The target was a MarR family winged helix-turn-helix transcriptional regulator from Lactobacillaceae. The site on it was mostly helical, with some loop residues, and mixed polar side chains with hydrophobic ones. The binder was a nanobody (VHH) of 119 residues, numbered sequentially along the chain rather than by an antibody scheme.

Target sequence: MDEILLSLNDVSKKHQLRILHNTKANGLTIAEWNLLNQIINGNNTQDKISMQTGLDISTLSRQLKRLVEKSMIIKKAIGHDKRQLVYTATNKGQQSFENIELLNKDLDGKIFNQWSDEEKQVIQKLILRLNNSLSQI

Starting nanobody: QVQLVESGGGLVQAGGTLKLSCAASGSISIFKTMAWYRQAPGKQRELVASISSSGKTGYADSVKGRFTISKDNAENTLYLRMNSLKPEDTAVYYCKALWQFGEYQYDYWGQGTQVTVSS

Computed backbone of the complex, before any changes:
Amino acid sequence: MDEILLSLNDVSKKHQLRILHNTKANGLTIAEWNLLNQIINGNNTQDKISMQTGLDISTLSRQLKRLVEKSMIIKKAIGHDKRQLVYTATNKGQQSFENIELLNKDLDGKIFNQWSDEEKQVIQKLILRLNNSLSQI
Amino acid sequence: QVQLVESGGGLVQAGGTLKLSCAASGSISIFKTMAWYRQAPGKQRELVASISSSGKTGYADSVKGRFTISKDNAENTLYLRMNSLKPEDTAVYYCKALWQFGEYQYDYWGQGTQVTVSS
Repeated sequence: MDEILLSLNDVSKKHQLRILHNTKANGLTIAEWNLLNQIINGNNTQDKISMQTGLDISTLSRQLKRLVEKSMIIKKAIGHDKRQLVYTATNKGQQSFENIELLNKDLDGKIFNQWSDEEKQVIQKLILRLNNSLSQI
Repeated sequence: QVQLVESGGGLVQAGGTLKLSCAASGSISIFKTMAWYRQAPGKQRELVASISSSGKTGYADSVKGRFTISKDNAENTLYLRMNSLKPEDTAVYYCKALWQFGEYQYDYWGQGTQVTVSS
């Protein structure tokens, strides 16, 4: 395997481990963080979240239950007949989400601290070119 | 990074039609989901319509039968055709794309385009 492809894989794994560390430090798995993000952005029903994430309903129900158990979200029955369940982030859930975003922003800053804007533009262009090469196979 | 740029917004009278476009700077075939959201002043951002990589569509109840989401992978563009517009459809409309990064799902957002529906 070409050394560039091996290095790209290693960088991606290291970055994912740093994101995982920041996420777990705030009491969430990555899967739970993804759902909390969806809820904060207004996808507040299982159908909306399933549409956005591609998760099946059984997986989604389990993960939402864990977020409720962690007090990160609450569920409410709405509508005249109370047939629809909506999910809302709690103050704890909102704060945990914002803390993780701050930690990931800080991580980005540390990663690129010694980089110029021009260097970041060059690597982005080269990664796009590599992605296009893969897509043409 | 992928950039999403919305266009096609504007002022239209009730009952009118608009077609929104969202041009991507890269291939849209890699996104797991693309969607249109809207946000009226003082309200929460809400999902309007979505389309999966396989072409499965979903709509908010308030727009079903009036709006149609579509995409063109060759042109790297997402569309929202809006018919029978109502004043309550007045909002900033945002394009969103969801990309899978390992287990992490990453959202790309556009800057938004204003849609104003007058009586």

At the start, the nanobody's CDR3 lay against target Gln16, Ile19, Ile30, Asn34 and Asn37. CDR1, CDR2 and nearby framework residues met the area around target Lys48, Met51, Gln52 and Thr53.

All structures and outcomes here were computed, and none was checked by experiment. Each step made one swap in the nanobody and was compared with the reference, the best design up to that point.

## Step 1: Tyr104→Val

Swapping Tyr104→Val in CDR3 left computed binding about level with the starting design. Valine packed against target Ile19 and Ile30, as tyrosine had, which suggests that a smaller hydrophobic group could serve this patch. Elsewhere, the backbone of binder Phe101 gained a hydrogen bond to target Gln16, while binder Leu47 and Lys96 lost contacts with target Gln52. Tyrosine stayed.

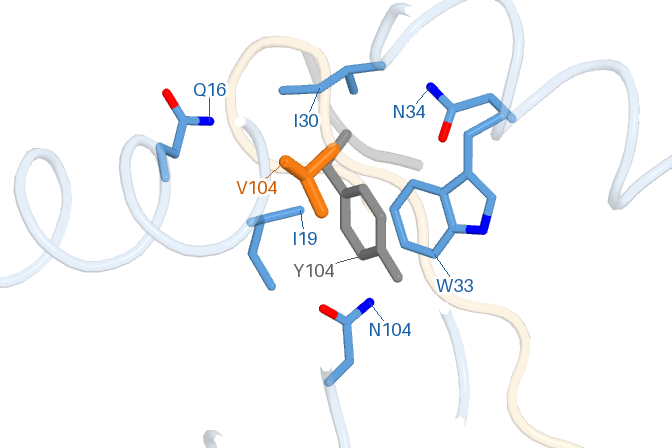
Tyr104→Val near target Ile19, Ile30 and Trp33, with the old side chain in gray, the new one in orange and target residues in blue. Throughout, dashed lines are the polar contacts of just the one model drawn; the discussion ignores those that don't recur across predictions.

## Step 2: Gly58→Phe

With Gly58→Phe in CDR2, the design scored about the same as the reference. Glycine had only grazed target Met51, whereas the new ring packed against it, as did binder Lys56. Binder Ser50 gained a hydrogen bond to target Gln52, and binder Tyr37 lost its own. Covering more of the methionine brought no clear benefit, and the swap was dropped.

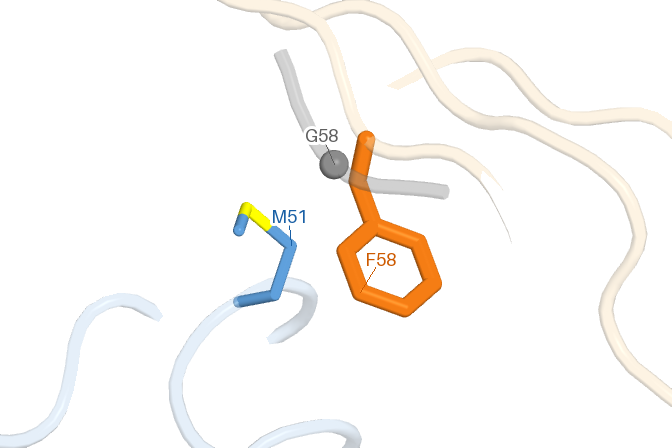
Gly58→Phe beside target Met51.

## Step 3: Gln105→Phe

Computed binding went up with Gln105→Phe in CDR3. Glutamine had packed against target Asn34 and formed a backbone hydrogen bond to it. Phenylalanine preserved both and also reached target Thr53 and Leu55, whose nonpolar groups suit an aromatic ring.

Its binder neighbors gained contacts too: Glu103 packed against target Ile30, Tyr104 hydrogen-bonded to target Thr23, and Tyr106 packed against target Trp33. The gain may therefore have reflected a better seating of the whole loop. This design became the reference.

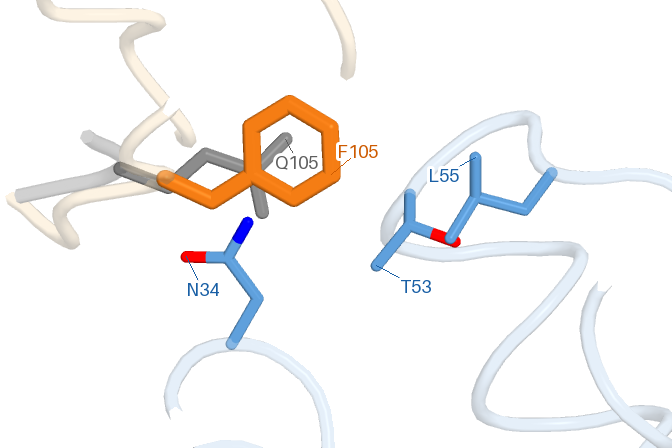
Gln105→Phe with target Asn34, Thr53 and Leu55.

## Step 4: Thr33→Pro

The CDR1 swap Thr33→Pro scored below the reference. Threonine had packed against target Gln52 and hydrogen-bonded to its backbone, but proline hardly reached that residue. Proline has neither a hydroxyl nor a backbone NH to donate a hydrogen bond, which plausibly contributed.

Further away, binder Phe105 and Tyr106 lost their packing against target Leu55 and Trp33, respectively, and binder Asp107 lost a hydrogen bond to target Asn41. Threonine was retained.

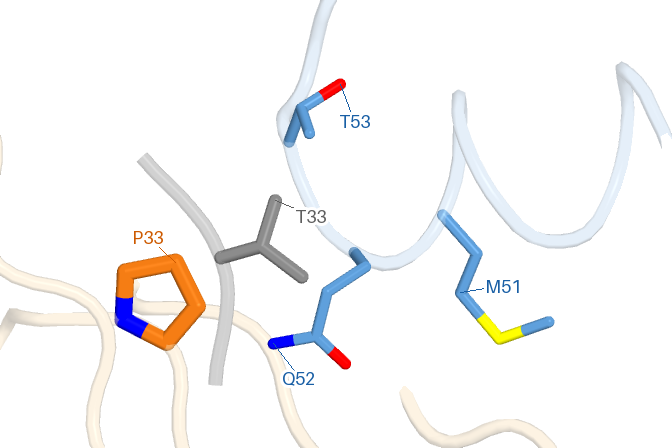
Thr33→Pro next to target Met51, Gln52 and Thr53.

## Step 5: Phe105→Ser

Phe105→Ser sent computed binding sharply down. Phenylalanine had touched target Asn34, Thr53 and Leu55, but the serine variant could not be placed on the target with confidence, so its contacts were unknown. Serine may have been too small to support this part of CDR3. The reference kept Phe105.

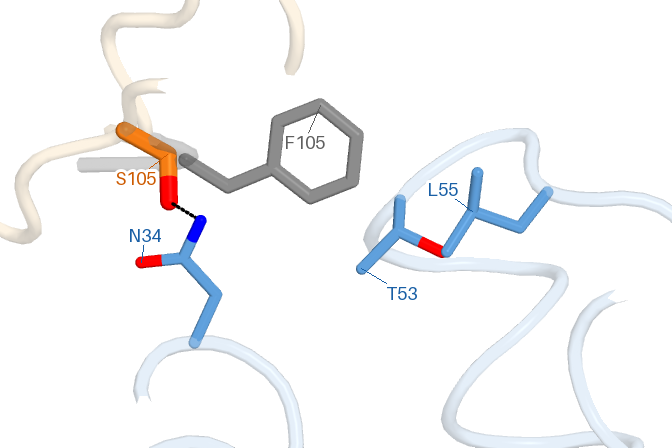
Phe105→Ser with target Asn34, Thr53 and Leu55.

## Step 6: Ser50→Leu

Ser50→Leu, in CDR2, made no clear difference to computed binding. Serine had been in marginal contact with target Met51 and Gln52. The larger leucine packed against both, and binder Thr33 gained a hydrogen bond to Gln52. As in step 2, extra hydrophobic contact near Met51 went unrewarded, and the swap was not carried forward.

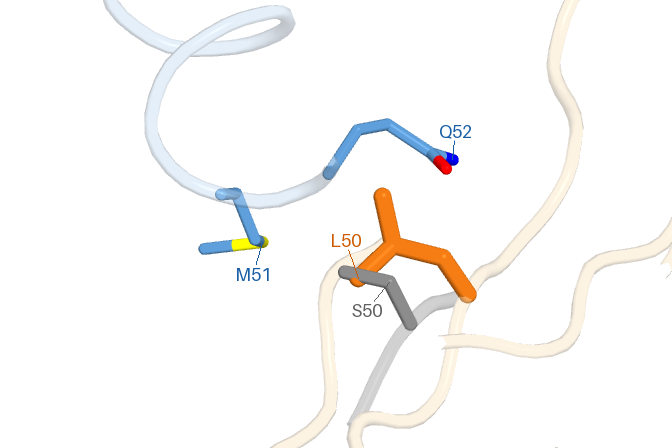
Ser50→Leu beside target Met51 and Gln52.

## Step 7: Leu98→Met

The design with Leu98→Met in CDR3 scored above the reference. Leucine had only brushed target Gln38, Gln52 and Thr53, while methionine packed against Gln52 and Thr53. Methionine is similarly hydrophobic but longer, unbranched and more flexible, which probably let it settle onto a surface that leucine fell short of. The new reference carried Met98 and Phe105.

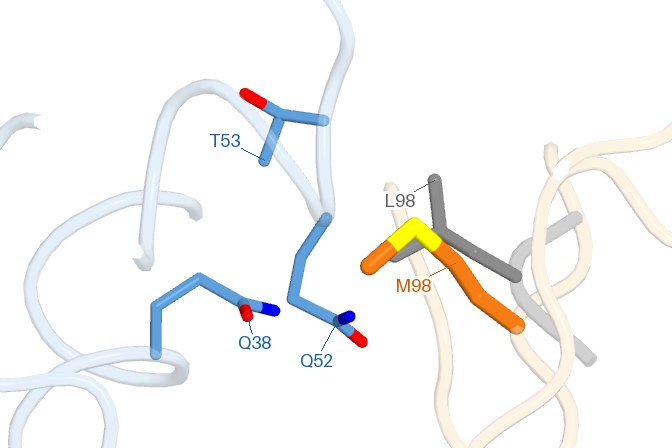
Leu98→Met with target Gln38, Gln52 and Thr53.

## Step 8: Gly102→Lys

After Gly102→Lys in CDR3, computed binding went down steeply. Neither residue did more than graze target Gln16, so the local contacts did not explain the drop.

The changes appeared across the interface. Binder Lys32 lost its hydrogen bond to the backbone of target Thr53, and binder Lys96 and Met98 lost contacts with target Gln52. New contacts from binder Tyr37, Leu47 and Ser50 around target Met51 and Gln52 did not compensate. Glycine allows backbone angles that other residues disfavor, so the loop may have needed it to hold its shape. It was kept.

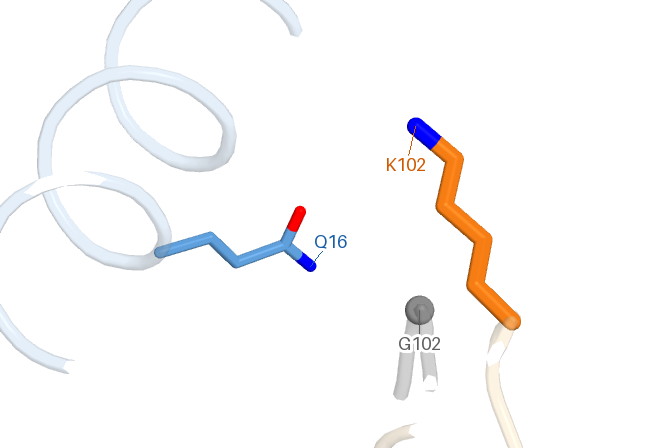
Gly102→Lys near target Gln16, with the old binder laid onto the new pose.

## Step 9: Met98→Ser

Met98→Ser scored far below the reference. Methionine had rested on target Gln52 and Thr53, and with serine there was no reliable model of the complex. A short polar side chain presumably could not fill the same space, though no contacts were available to confirm this. Met98 remained.

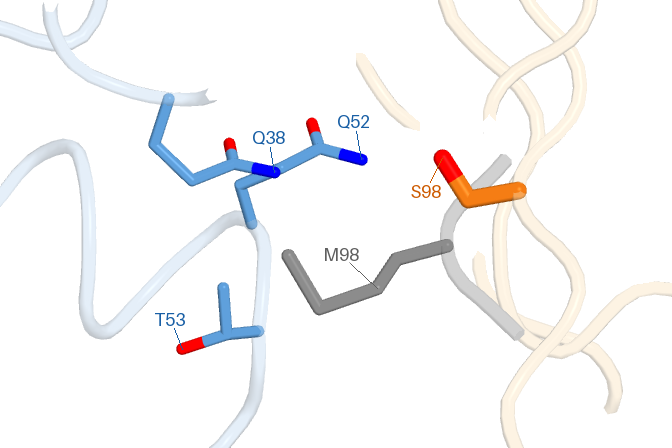
Met98→Ser with target Gln38, Gln52 and Thr53.

## Step 10: Phe101→Tyr

Phe101→Tyr in CDR3 raised computed binding. Phenylalanine had packed against target His15 and Gln16. Tyrosine kept that packing, extended it to target Ile19 and added a hydrogen bond to His15. A ring tipped with a hydroxyl seemed well matched to this stretch of helix, where polar and hydrophobic side chains sat together. Tyr101 joined Met98 and Phe105 in the reference.

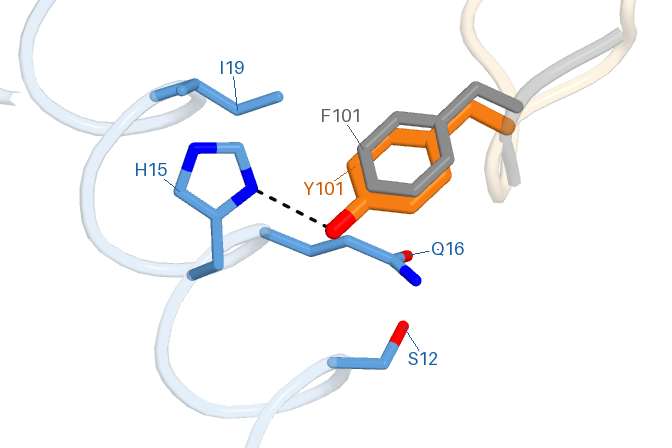
Phe101→Tyr with target Ser12, His15, Gln16 and Ile19.

## Step 11: Phe105→Pro

Computed binding fell a long way with Phe105→Pro. In the current reference, phenylalanine packed against target Asn34 and Thr53 and made the backbone hydrogen bond to Asn34. Proline packed against target Trp33 and Asn34, losing both that bond and the Thr53 contact.

In CDR1, binder Lys32 stopped packing against target Thr53, and binder Thr33 lost its hold on target Gln52. Binder Gln44 newly touched target Gly42. Proline's rigid backbone and missing NH may have distorted the loop and shifted the nanobody. The swap was discarded.

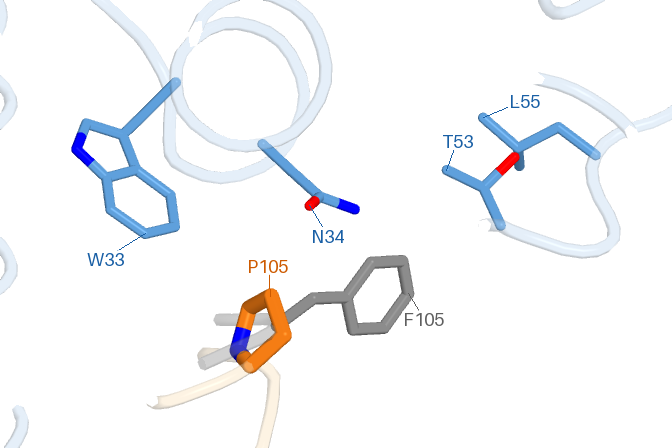
Phe105→Pro with target Trp33, Asn34, Thr53 and Leu55.

## Step 12: Phe105→Gln

Phe105→Gln, which restored the starting residue, scored far below the reference. Locally little seemed amiss: glutamine kept the backbone hydrogen bond to target Asn34, packed against Asn34 and Thr53, and added a hydrogen bond to the Thr53 backbone.

However, binder Lys32 and Thr33 lost the same contacts as in step 11. The cost may have come from this loosening of CDR1, which the extra hydrogen bond did not offset. Phenylalanine stayed in place.

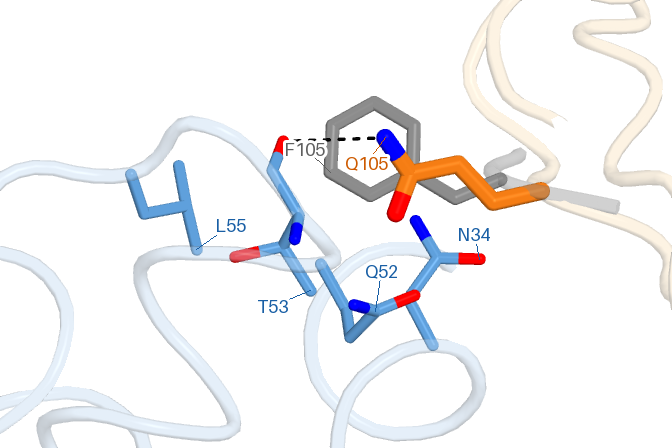
Phe105→Gln with target Asn34, Gln52, Thr53 and Leu55.

## Step 13: Tyr101→Gln

With Tyr101→Gln, computed binding went down by a wide margin. Glutamine formed hydrogen bonds to target Ser12 and Gln16, but gave up tyrosine's bond to His15 and its packing along His15, Gln16 and Ile19. Binder Glu103, Tyr104 and Tyr106 also lost the contacts they had gained in step 3. Hydrogen bonds alone apparently could not replace a ring lying against this helix, and Tyr101 was retained.

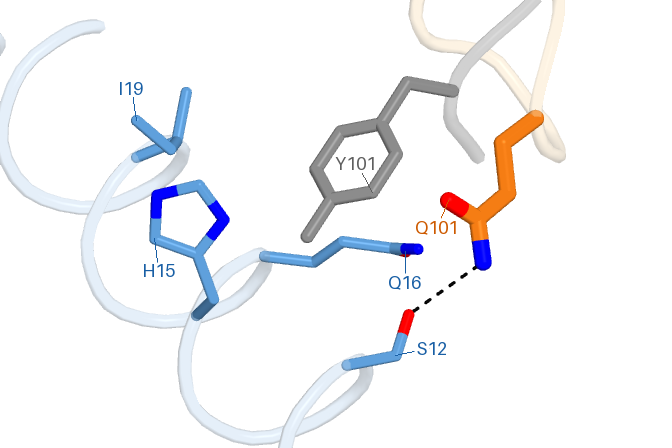
Tyr101→Gln with target Ser12, His15, Gln16 and Ile19.

## Step 14: Met98→His

The Met98→His design scored far below the reference. Where methionine had packed against target Gln52 and Thr53, histidine only skimmed Asn34, Gln38 and Gln52.

The rest of CDR3 rearranged its contacts. Binder Tyr101 came away from target His15 and Gln16, binder Tyr104 packed against Gln16, and binder Phe105 met target Trp33 and Asn37. A rigid polar ring probably fitted poorly where a flexible hydrophobic chain had lain. The reference was unchanged.

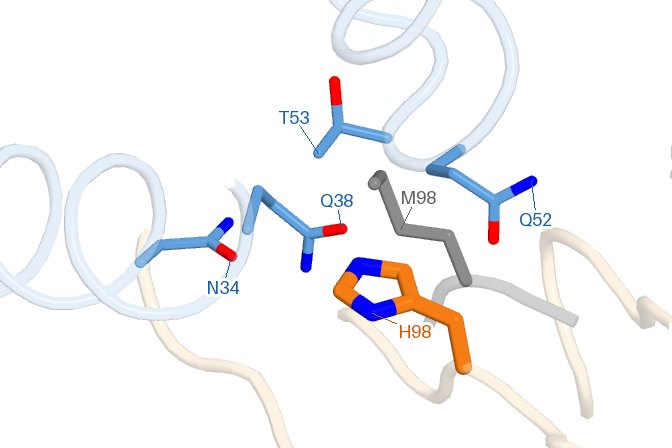
Met98→His with target Asn34, Gln38, Gln52 and Thr53.

## Step 15: Phe105→Leu

Phe105→Leu scored on a par with the reference. Leucine reproduced the packing against target Asn34 and Thr53 and the backbone hydrogen bond to Asn34, while binder Asp107 gained a hydrogen bond to target Gln38. An aromatic ring was evidently not required here, but with no clear gain, phenylalanine was kept.

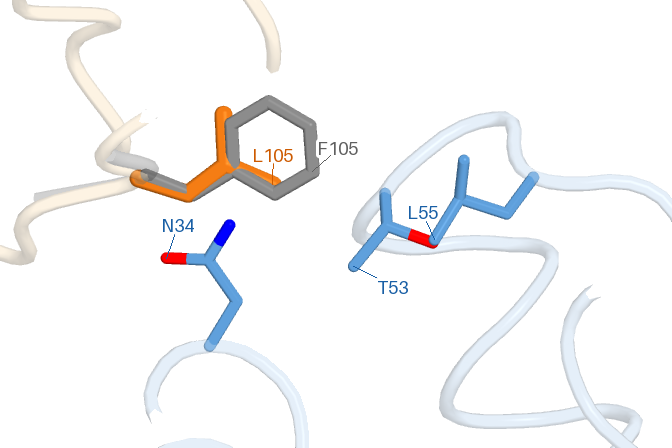
Phe105→Leu with target Asn34, Thr53 and Leu55.

## Step 16: Phe105→Asp

Computed binding held roughly steady with Phe105→Asp. Aspartate kept the backbone hydrogen bond and packing at target Asn34, although both it and binder Met98 now lacked packing against target Thr53.

Hydrophobicity alone thus could not account for the results at this position, and the local contacts did not explain why aspartate was tolerated when glutamine was not. One possible distinction was that aspartate, like leucine, left the CDR1 contacts intact. The swap was not adopted.

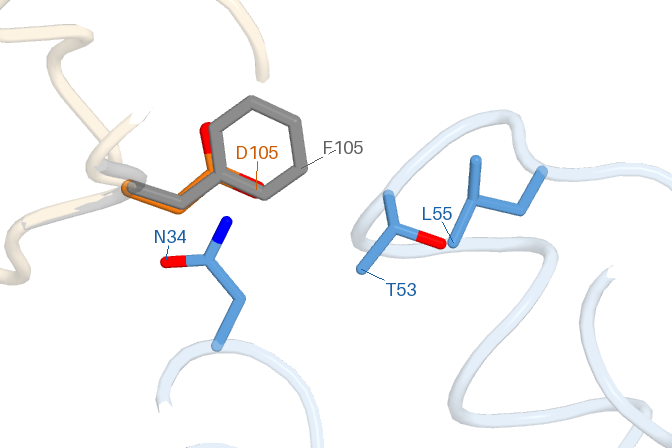
Phe105→Asp with target Asn34, Thr53 and Leu55.

## The final design and what the target favored

The best design was the reference from step 10, which combined Gln105→Phe, Leu98→Met and Phe101→Tyr, all in CDR3. Its computed binding was far above that of the start, and its interface was predicted with confidence.

Final nanobody: QVQLVESGGGLVQAGGTLKLSCAASGSISIFKTMAWYRQAPGKQRELVASISSSGKTGYADSVKGRFTISKDNAENTLYLRMNSLKPEDTAVYYCKAMWQYGEYFYDYWGQGTQVTVSS

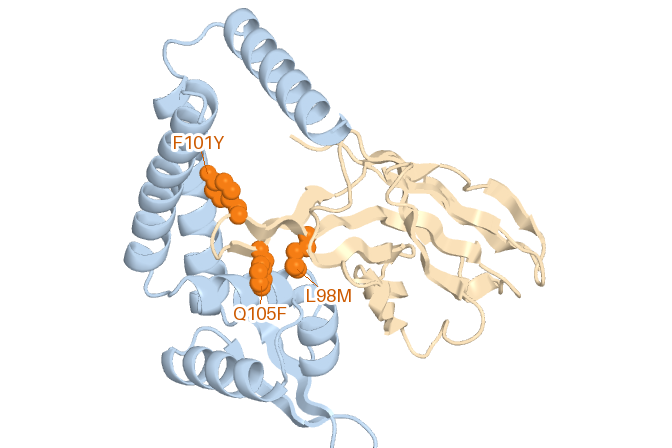
The final complex, with the target in pale blue, the binder in pale orange and the side chains that differ from the start as orange spheres.

The predictions favored a binder that held two parts of the site at once. On one side, CDR3 needed an aromatic ring at position 101, best of all tyrosine, against target His15, Gln16 and Ile19. Binder Tyr104 covered target Ile19, Ile30 and Trp33, though valine had done about as well in the starting design. At binder position 105, phenylalanine, leucine and aspartate scored alike, each keeping the backbone hydrogen bond to target Asn34.

On the other side, target Gln52 and Thr53 favored a flexible, hydrophobic methionine at binder position 98. Hydrogen bonds from binder Lys32, Thr33, Tyr37 and Lys96 surrounded it, though of these only Thr33 was tested.

Added bulk at binder positions 50 and 58 gained nothing in the models. The predictions argued against proline at 33, serine or histidine at 98, glutamine at 101, lysine in place of Gly102, and serine, proline or glutamine at 105. More broadly, they disfavored swaps that made new contacts at the cost of the hold on either part of the site.